Target, a DUF6378 domain-containing protein: MNDREKCLREACEIVNGARNQAYGNVEDNFDRIASLWSIYLDTAVTPIDVAMMMVLLKAARVSTGGVSHYDNYVDVAGYAACAYEITKEWNGESDESNRENLVRAN

Starting minibinder: NMMDEMFDAADEFLKQIRAAKTKEEGEKLLADFMSTLDEIMAEAEAEAEEEDAKALKFFGGDTLELLQIWGSLVFKKYFN

The two are predicted to dock like this:
């Protein structure tokens, strides 16, 4: 197994492990963070924004001396996967496929 | 769970800082908030097995960091 595969497998284990349930629902936690930050910024912040802020935090750590810190790379992959899952739930909750079908018929 | 405890502390801090009347009162509230978050994380670390350390850091540690940054910025917003 090459190092790219090891990194992705570690991220998968972290986000899908049994301990994930002990920390609550990821999307709910990110939404709670987003709500607090919306209060400070006086603008809407979404849970996807929070996930992307976490990605950027890890990228900043790499650029400021964390190049050899394996966890920064694993965490980028983990947060990106969390963000993707949130977008999938939004699309399912918004019923966008039904609206697109109606627009297409027009 | 530790995430609920952190968010409860943040909600309480927000109520308190909005009611604070002096900068010194605000500084104490911020310090107490930071200490509370550190204690929550330390208790979680003390209970975690070594194999849980990465998940704890991923779900708890980064949330802690964002909430501490947020708390500092909220304090500055109210007391410039």
């Amino acid at each position: 197994m090459n190092d790219r595969e090891k990194c992705l497998r570690e991220a998968c284990e972290i986000v899908n492990g049994a301990r994930n349930q002990a920390y609550g629902n990821v999307e709910d936690n990110f939404d709670r963070i987003a709500s607090l930050w919306s209060i400070y910024l006086d603008t809407a912040v979404t849970p996807i924004d929070v996930a992307m802020m976490m990605v950027l935090l890890k990228a900043a750590r790499v650029s400021t001396g964390g190049v050899s810190h394996y966890d920064n790379y694993v965490d980028v992959a983990g947060y990106a996967a969390c963000a993707y899952e949130i977008t999938k739930e939004w699309n399912g909750e918004s019923d966008e496929s039904n609206r697109e079908n109606l627009v297409r018929a027009n | 769970n530790m995430m609920d405890e952190m968010f409860d502390a943040a909600d309480e801090f927000l109520k308190q800082i909005r009611a604070a009347k002096t900068k010194e009162e605000g500084e104490k509230l911020l310090a107490d908030f930071m200490s509370t978050l550190d204690e929550i994380m330390a208790e979680a670390e003390a209970e975690a097995e070594e194999e849980d350390a990465k998940a704890l850091k991923f779900f708890g540690g980064d949330t802690l960091e964002l909430l501490q940054i947020w708390g500092s910025l909220v304090f500055k917003k109210y007391f410039n």

All structures and binding outcomes here come from computation, not measurement.

What happens with Asp62Tyr, in the binder's third helix?

The design ranks worse than the starting baseline. Asp62 forms salt bridges with the target's Lys58 and Arg61 and a hydrogen bond to its Tyr79. Tyrosine gives these up and reaches the target's Asn29, Phe30 and Ile33. Pairing with the basic residues seems worth more than extra packing, even with the target's like-charged Asp75 nearby.

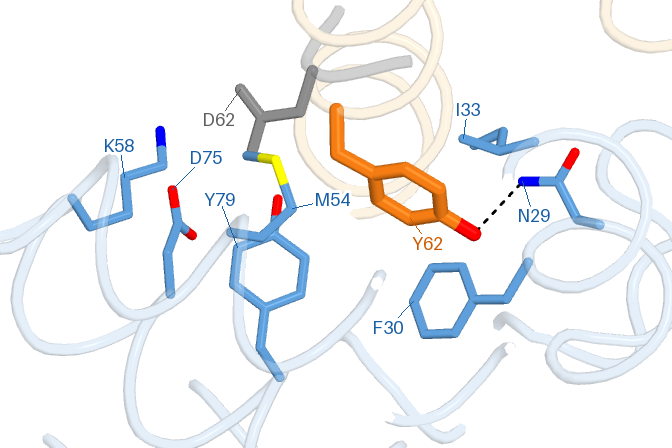
Asp62Tyr near the target's Lys58, Asp75 and Tyr79, with the old side chain gray, the new one orange and target residues blue. The close-ups each come from a single predicted structure, whose polar contacts are dashed; the text goes by what most predictions agree on, which may be fewer bonds.

How do Leu56Ser, Phe58Val, Leu66Asp and Leu73Thr fare together?

The predicted loss is large. The original third-helix residues rest against the target: Leu56 on Tyr23, Phe58 among Ile14, Val15, Asp75, Gly78 and Tyr79, Leu66 on Met54, and Leu73 on Trp37 and Tyr40. The mutant cannot be placed reliably, so its contacts are unknown. Removing so much hydrophobic surface at once is a plausible cause.

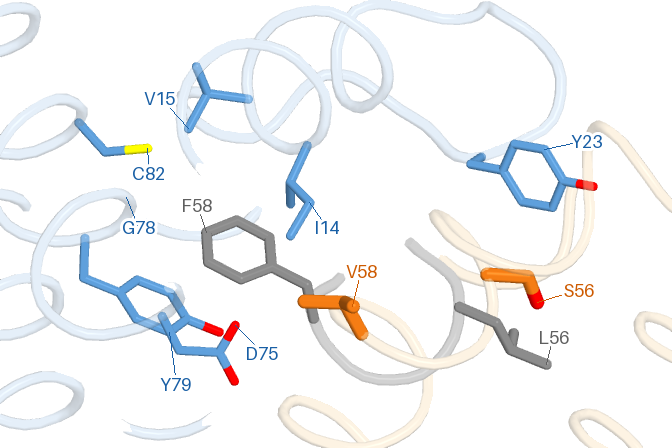
Phe58Val and Leu56Ser, with the target's Ile14, Val15, Tyr23 and Tyr79.

What about Lys77Trp, near the end of the third helix?

This design is predicted to bind far more weakly. Lys77 lies against the target's Tyr40, hydrogen-bonds to its backbone and pairs with Asp42 in a target loop. Tryptophan keeps only the packing, and the binder's Asp62 also loses its bridge to the target's Arg61. A ring appears to be a poor substitute for lysine's flexible, charged tip.

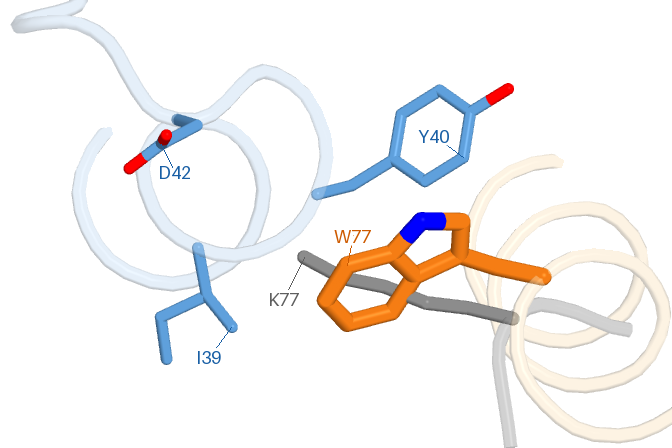
Lys77Trp beside the target's Ile39, Tyr40 and Asp42.

Where do Leu14Ile, Lys54Glu, Leu56Ser and Trp70Phe lead?

The modelled interface deteriorates sharply. Binder position 14, in the first helix, loosens its hold on the target's Ile39. Glu54 loses lysine's contacts with the target's Glu10 and Ile14, and Ser56 keeps a backbone hydrogen bond to the target's Tyr23 in place of packing. Phe70 still meets the target's Leu36 and Trp37 and adds Tyr40, but lacks the indole NH that bonds to Leu36's backbone. New salt bridges to the target's Arg32 evidently fail to compensate, and no single mutation can be blamed.

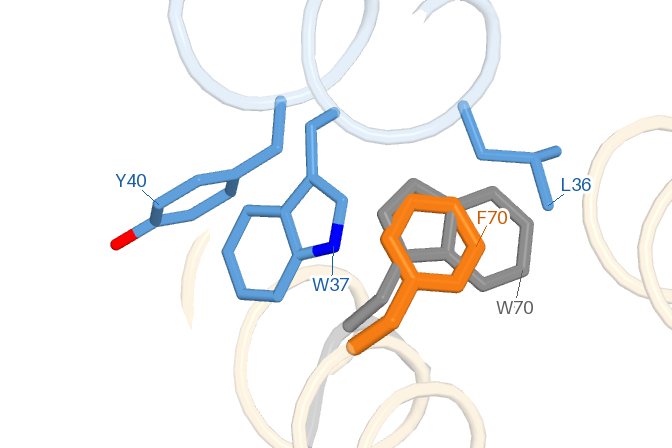
Trp70Phe with the target's Leu36, Trp37 and Tyr40.

What does Phe59Leu do?

The ranking is essentially unchanged, and the baseline stays. In the third helix, Phe59 contacts the target's Val26, while leucine also touches Tyr23 and Asn29. The phenyl ring thus seems to offer little that a smaller hydrophobic group cannot supply.

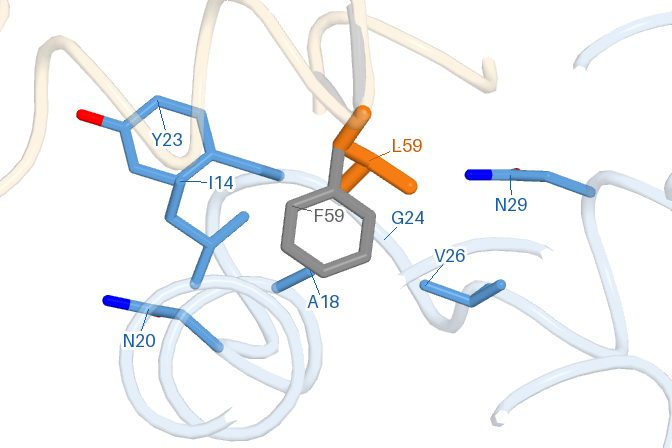
Phe59Leu near the target's Tyr23, Val26 and Asn29.

How does the binder respond to Met3Asn, Lys54Ile, Phe58Val and Ile69Lys?

The combination is computed to be unfavorable. In the first helix, Asn3 retains methionine's packing on the target's Tyr23 and Asn29 and adds hydrogen bonds to both and to the backbone of Asn25. However, Ile54 cannot pair with the target's Glu10, Lys69 leaves the target's Trp37, and Val58 touches only the target's Ile14, giving up phenylalanine's broad contact. These third-helix losses may outweigh the new polar bonds.

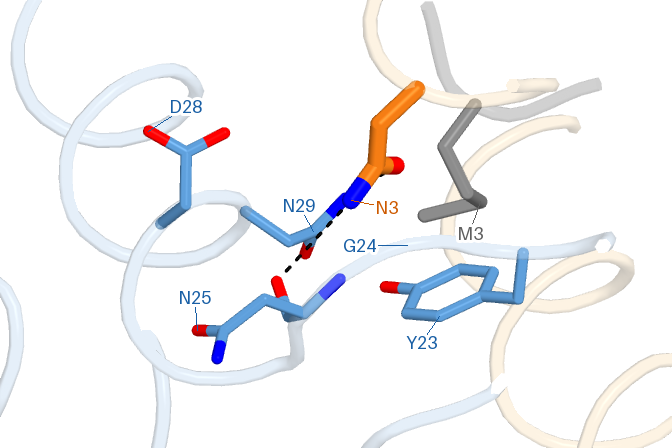
Met3Asn with the target's Tyr23, Asn25 and Asn29.

And Phe7His, in the first helix?

Weaker binding is predicted. Phe7 lies across the target's Asn29, Arg32 and Ile33. Histidine stays against the latter two and hydrogen-bonds to Asn29, while the binder's Asp62 loses its bridge to the target's Arg61. The smaller, more polar ring probably suits this partly hydrophobic patch less well.

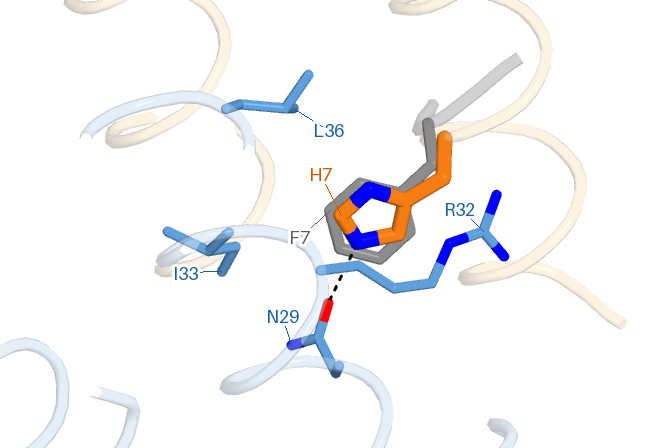
Phe7His against the target's Asn29, Arg32 and Ile33.

What comes of Leu66Tyr?

It ranks below the baseline. Leu66 touches the target's Met54, whereas tyrosine also reaches Trp37 and Met53 and hydrogen-bonds to the Met53 backbone. These added contacts do not explain the loss, though burying a bulky, polar-tipped ring could carry a cost.

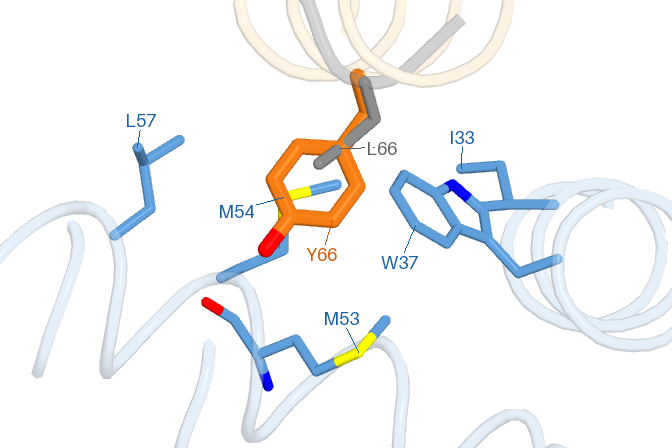
Leu66Tyr among the target's Trp37, Met53 and Met54.

What is the effect of combining Arg18Phe, Glu51Lys, Ala55Arg and Lys77Glu?

The result is a predicted loss. Neither Phe18 nor Lys51 engages the target steadily, and the residues they replace do little there either. Arg55 extends beyond alanine's reach to lie against the target's Gly17 and Tyr23. Glu77 still touches the target's Tyr40 but loses the backbone hydrogen bond and the bridge to Asp42. That charge reversal is a likely contributor, consistent with Lys77Trp, although it is not isolated here.

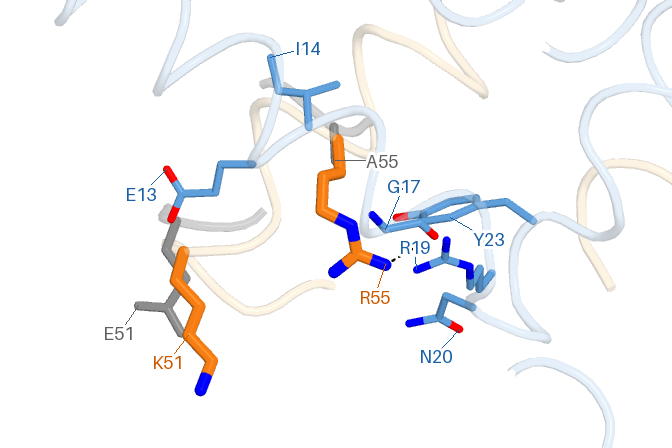
Ala55Arg and Glu51Lys near the target's Ile14, Gly17 and Tyr23.

How do Ala10Val, Leu14Trp, Phe59Met and Leu66Ile compare with the baseline?

The modelled interface gets worse. Val10 and Trp14 keep their predecessors' target partners, Leu36 and Ile39 respectively. Met59 moves from the target's Val26 to Phe30, and Ile66 adds the target's Ile33 and Trp37 to Met54. Nearby, the binder's Glu65 and Ile69 lose their packing on the target's Leu57 and Trp37. The reshaped hydrophobic face may fit less well, but the individual effects cannot be separated.

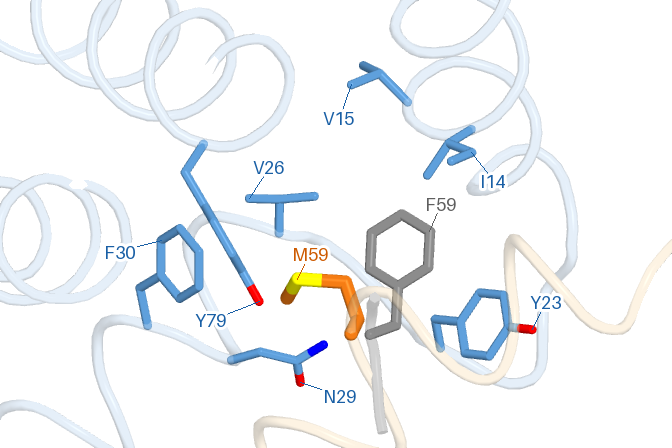
Phe59Met with the target's Tyr23, Val26 and Phe30.

What does Val74Ile change?

This design is predicted to bind more tightly and becomes the baseline. Valine and isoleucine both sit against the target's Tyr40, late in the binder's third helix. With no new partner to explain the gain, one inference is that the extra carbon fills the space beside the ring more snugly.

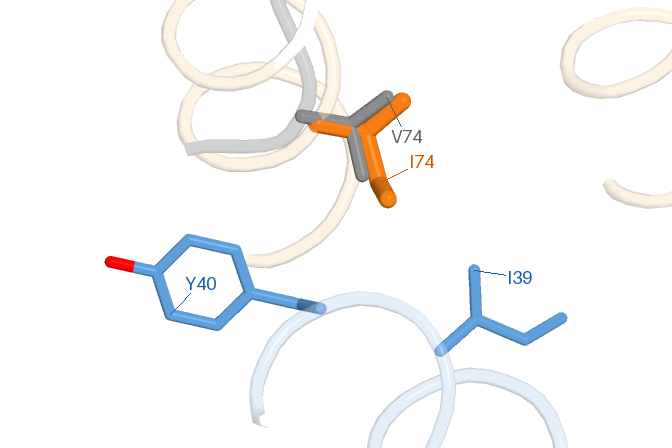
Val74Ile beside the target's Ile39 and Tyr40.

With Ile74 in place, what follows from Phe7Met, Asp52His, Glu65Asp and Lys77Tyr?

The design ranks far worse. Met7 keeps the target's Arg32 and reaches Leu36, but leaves Asn29 and Ile33. His52 meets the target's Asn20, where aspartate only grazes Tyr23, and Asp65 preserves the bridge to the target's Arg61. Tyr77 scarcely reaches the target's Tyr40 and loses lysine's backbone hydrogen bonds and bridge to Asp42. This echoes the other replacements of Lys77, though any of the mutations may contribute.

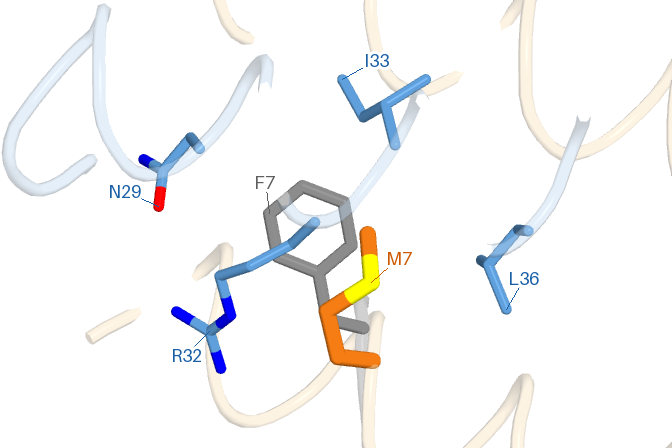
Phe7Met near the target's Asn29, Arg32, Ile33 and Leu36.

How does Trp70Leu turn out?

It is computed to be unfavorable. Trp70 packs against the target's Leu36 and Trp37 and donates a hydrogen bond to the Leu36 backbone. Leucine retains only the Trp37 contact. The indole's breadth and its NH probably both help, which would also fit the earlier design containing Trp70Phe.

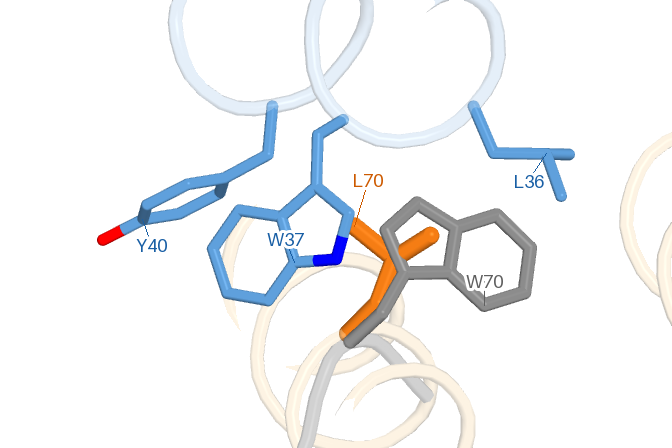
Trp70Leu with the target's Leu36, Trp37 and Tyr40.

What about Asp52Gln, early in the third helix?

The design is expected to bind more weakly. Both side chains only brush the target's Tyr23, and the binder's Lys57 even gains a salt bridge to the target's Asp71. The mutation removes a negative charge, but the contacts offer no clear reason for the outcome.

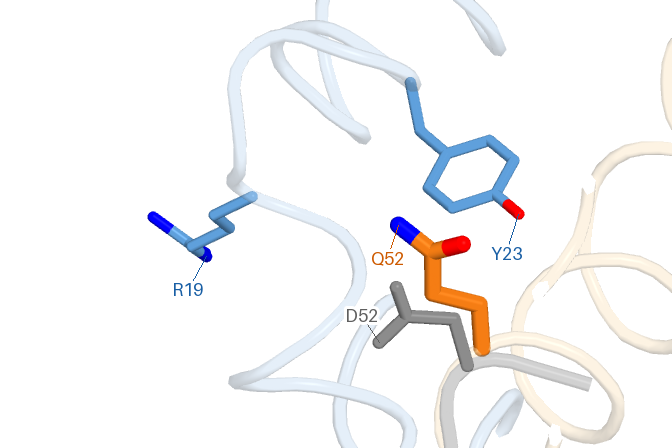
Asp52Gln near the target's Arg19 and Tyr23.

What happens with Phe59Trp?

The modelled interface improves, and Trp59 joins Ile74 in the baseline. Phenylalanine now touches the target's Tyr23 and Val26. Tryptophan keeps both, extends to Val15, Phe30 and Cys82, and hydrogen-bonds to the backbone of the target's Ile14. The binder's Lys57 also pairs with the target's Asp71. Since leucine makes no difference here, the site seems to have spare room that the larger indole can fill.

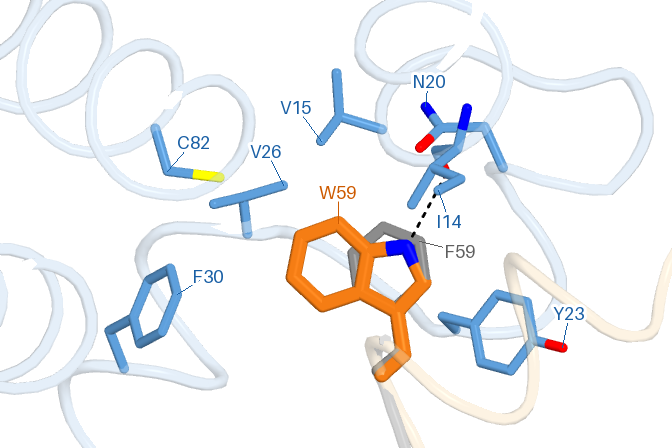
Phe59Trp among the target's Ile14, Val15, Tyr23, Val26, Phe30 and Cys82.

Where do Asp11Asn, Lys54Arg, Leu64Lys and Leu73Gly take the design?

They bring a predicted gain, and all four enter the baseline. Arg54 stays against the target's Ile14 but exchanges lysine's bridge to Glu10 for bridges to Asp71 and Asp75, a pairing suited to its broad guanidinium group. Asn11 gives up a bridge to the target's Arg32, Gly73 sheds leucine's packing on the target's Trp37 and Tyr40, and position 64 has no lasting target contact either way. Trp59 loses its bond to the target's Ile14 and settles against Asn20. Arg54 is a plausible source of the gain, but only the combination is tested.

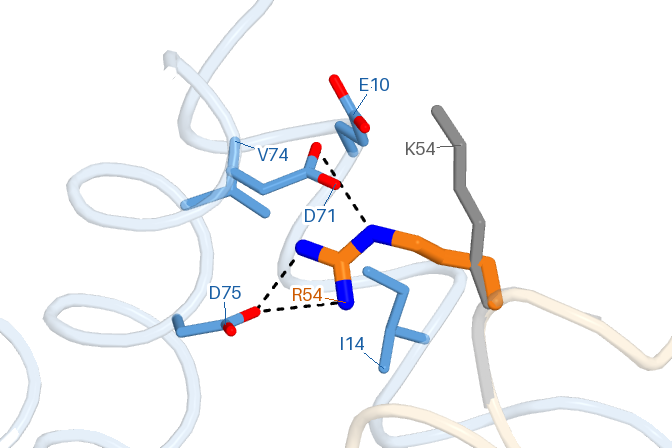
Lys54Arg with the target's Glu10, Ile14, Asp71 and Asp75.

What does Leu66Gly do?

Predicted binding stays about the same, so the baseline keeps leucine. Leu66 now lies among the target's Ile33, Trp37, Met53 and Met54, while glycine only grazes Trp37. Elsewhere, the binder's Arg54 gains a bridge to the target's Glu10, and its Asp52 loses one to Arg19. The contacts do not explain why so much packing is dispensable, but this position seems to tolerate losing its side chain better than gaining tyrosine's bulk.

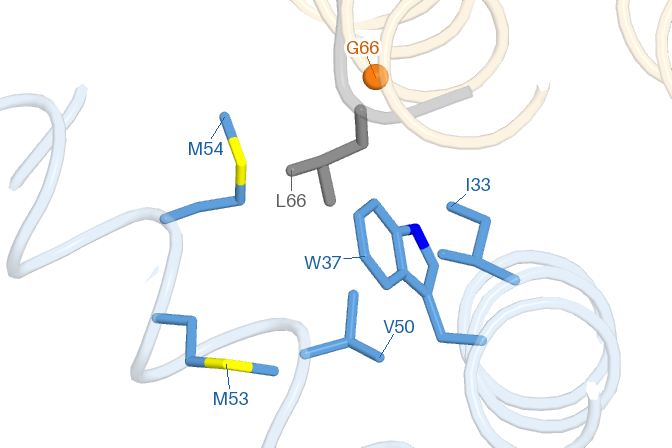
Leu66Gly among the target's Ile33, Trp37, Met53 and Met54.

Which design is best overall?

The one carrying Asp11Asn, Lys54Arg, Phe59Trp, Leu64Lys, Leu73Gly and Val74Ile ranks far better than the start, with a confidently modelled interface.

Its sequence is: NMMDEMFDAANEFLKQIRAAKTKEEGEKLLADFMSTLDEIMAEAEAEAEEEDARALKFWGGDTKELLQIWGSGIFKKYFN

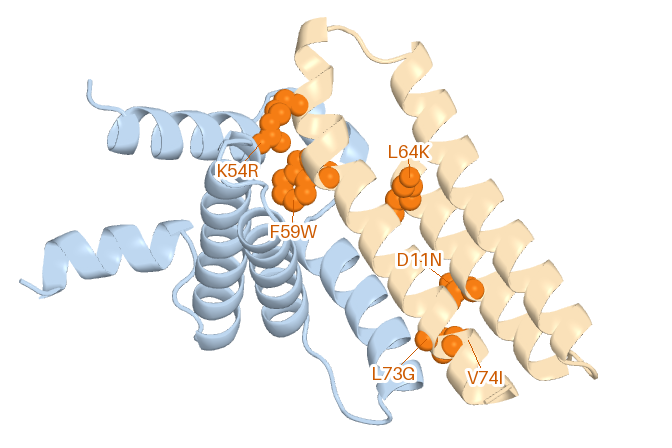
The whole final complex, with the target pale blue, the binder pale orange and side chains that differ from the start as orange spheres.

What does this target want from a binder?

The predictions favor an interface carried mainly by the binder's third helix, with large aromatic residues in specific places. Trp59 fills the site around the target's Val15, Tyr23, Val26 and Cys82, and Trp70 combines packing with a hydrogen bond at the target's Leu36. Ile74 is preferred to valine against the target's Tyr40. Phe58 makes broad contact between the target's Ile14 and Tyr79, though it is never changed alone. From the first helix, phenylalanine at position 7 suits the target's Arg32 and Ile33 better than histidine does.

The predictions also favor matched charges: Asp62 facing the target's Lys58 and Arg61, Lys77 facing its Asp42, and probably Arg54 facing its Asp71 and Asp75. Aspartate is preferred to glutamine at position 52 and pairs with the target's Arg19 in the final model.

They argue against replacing Asp62 or Lys77 with aromatic rings, shrinking Trp70, putting tyrosine at position 66 or stripping several hydrophobic contacts at once. Added contacts alone do not ensure a predicted gain, while positions 66 and 73 can each accept glycine in the designs tested.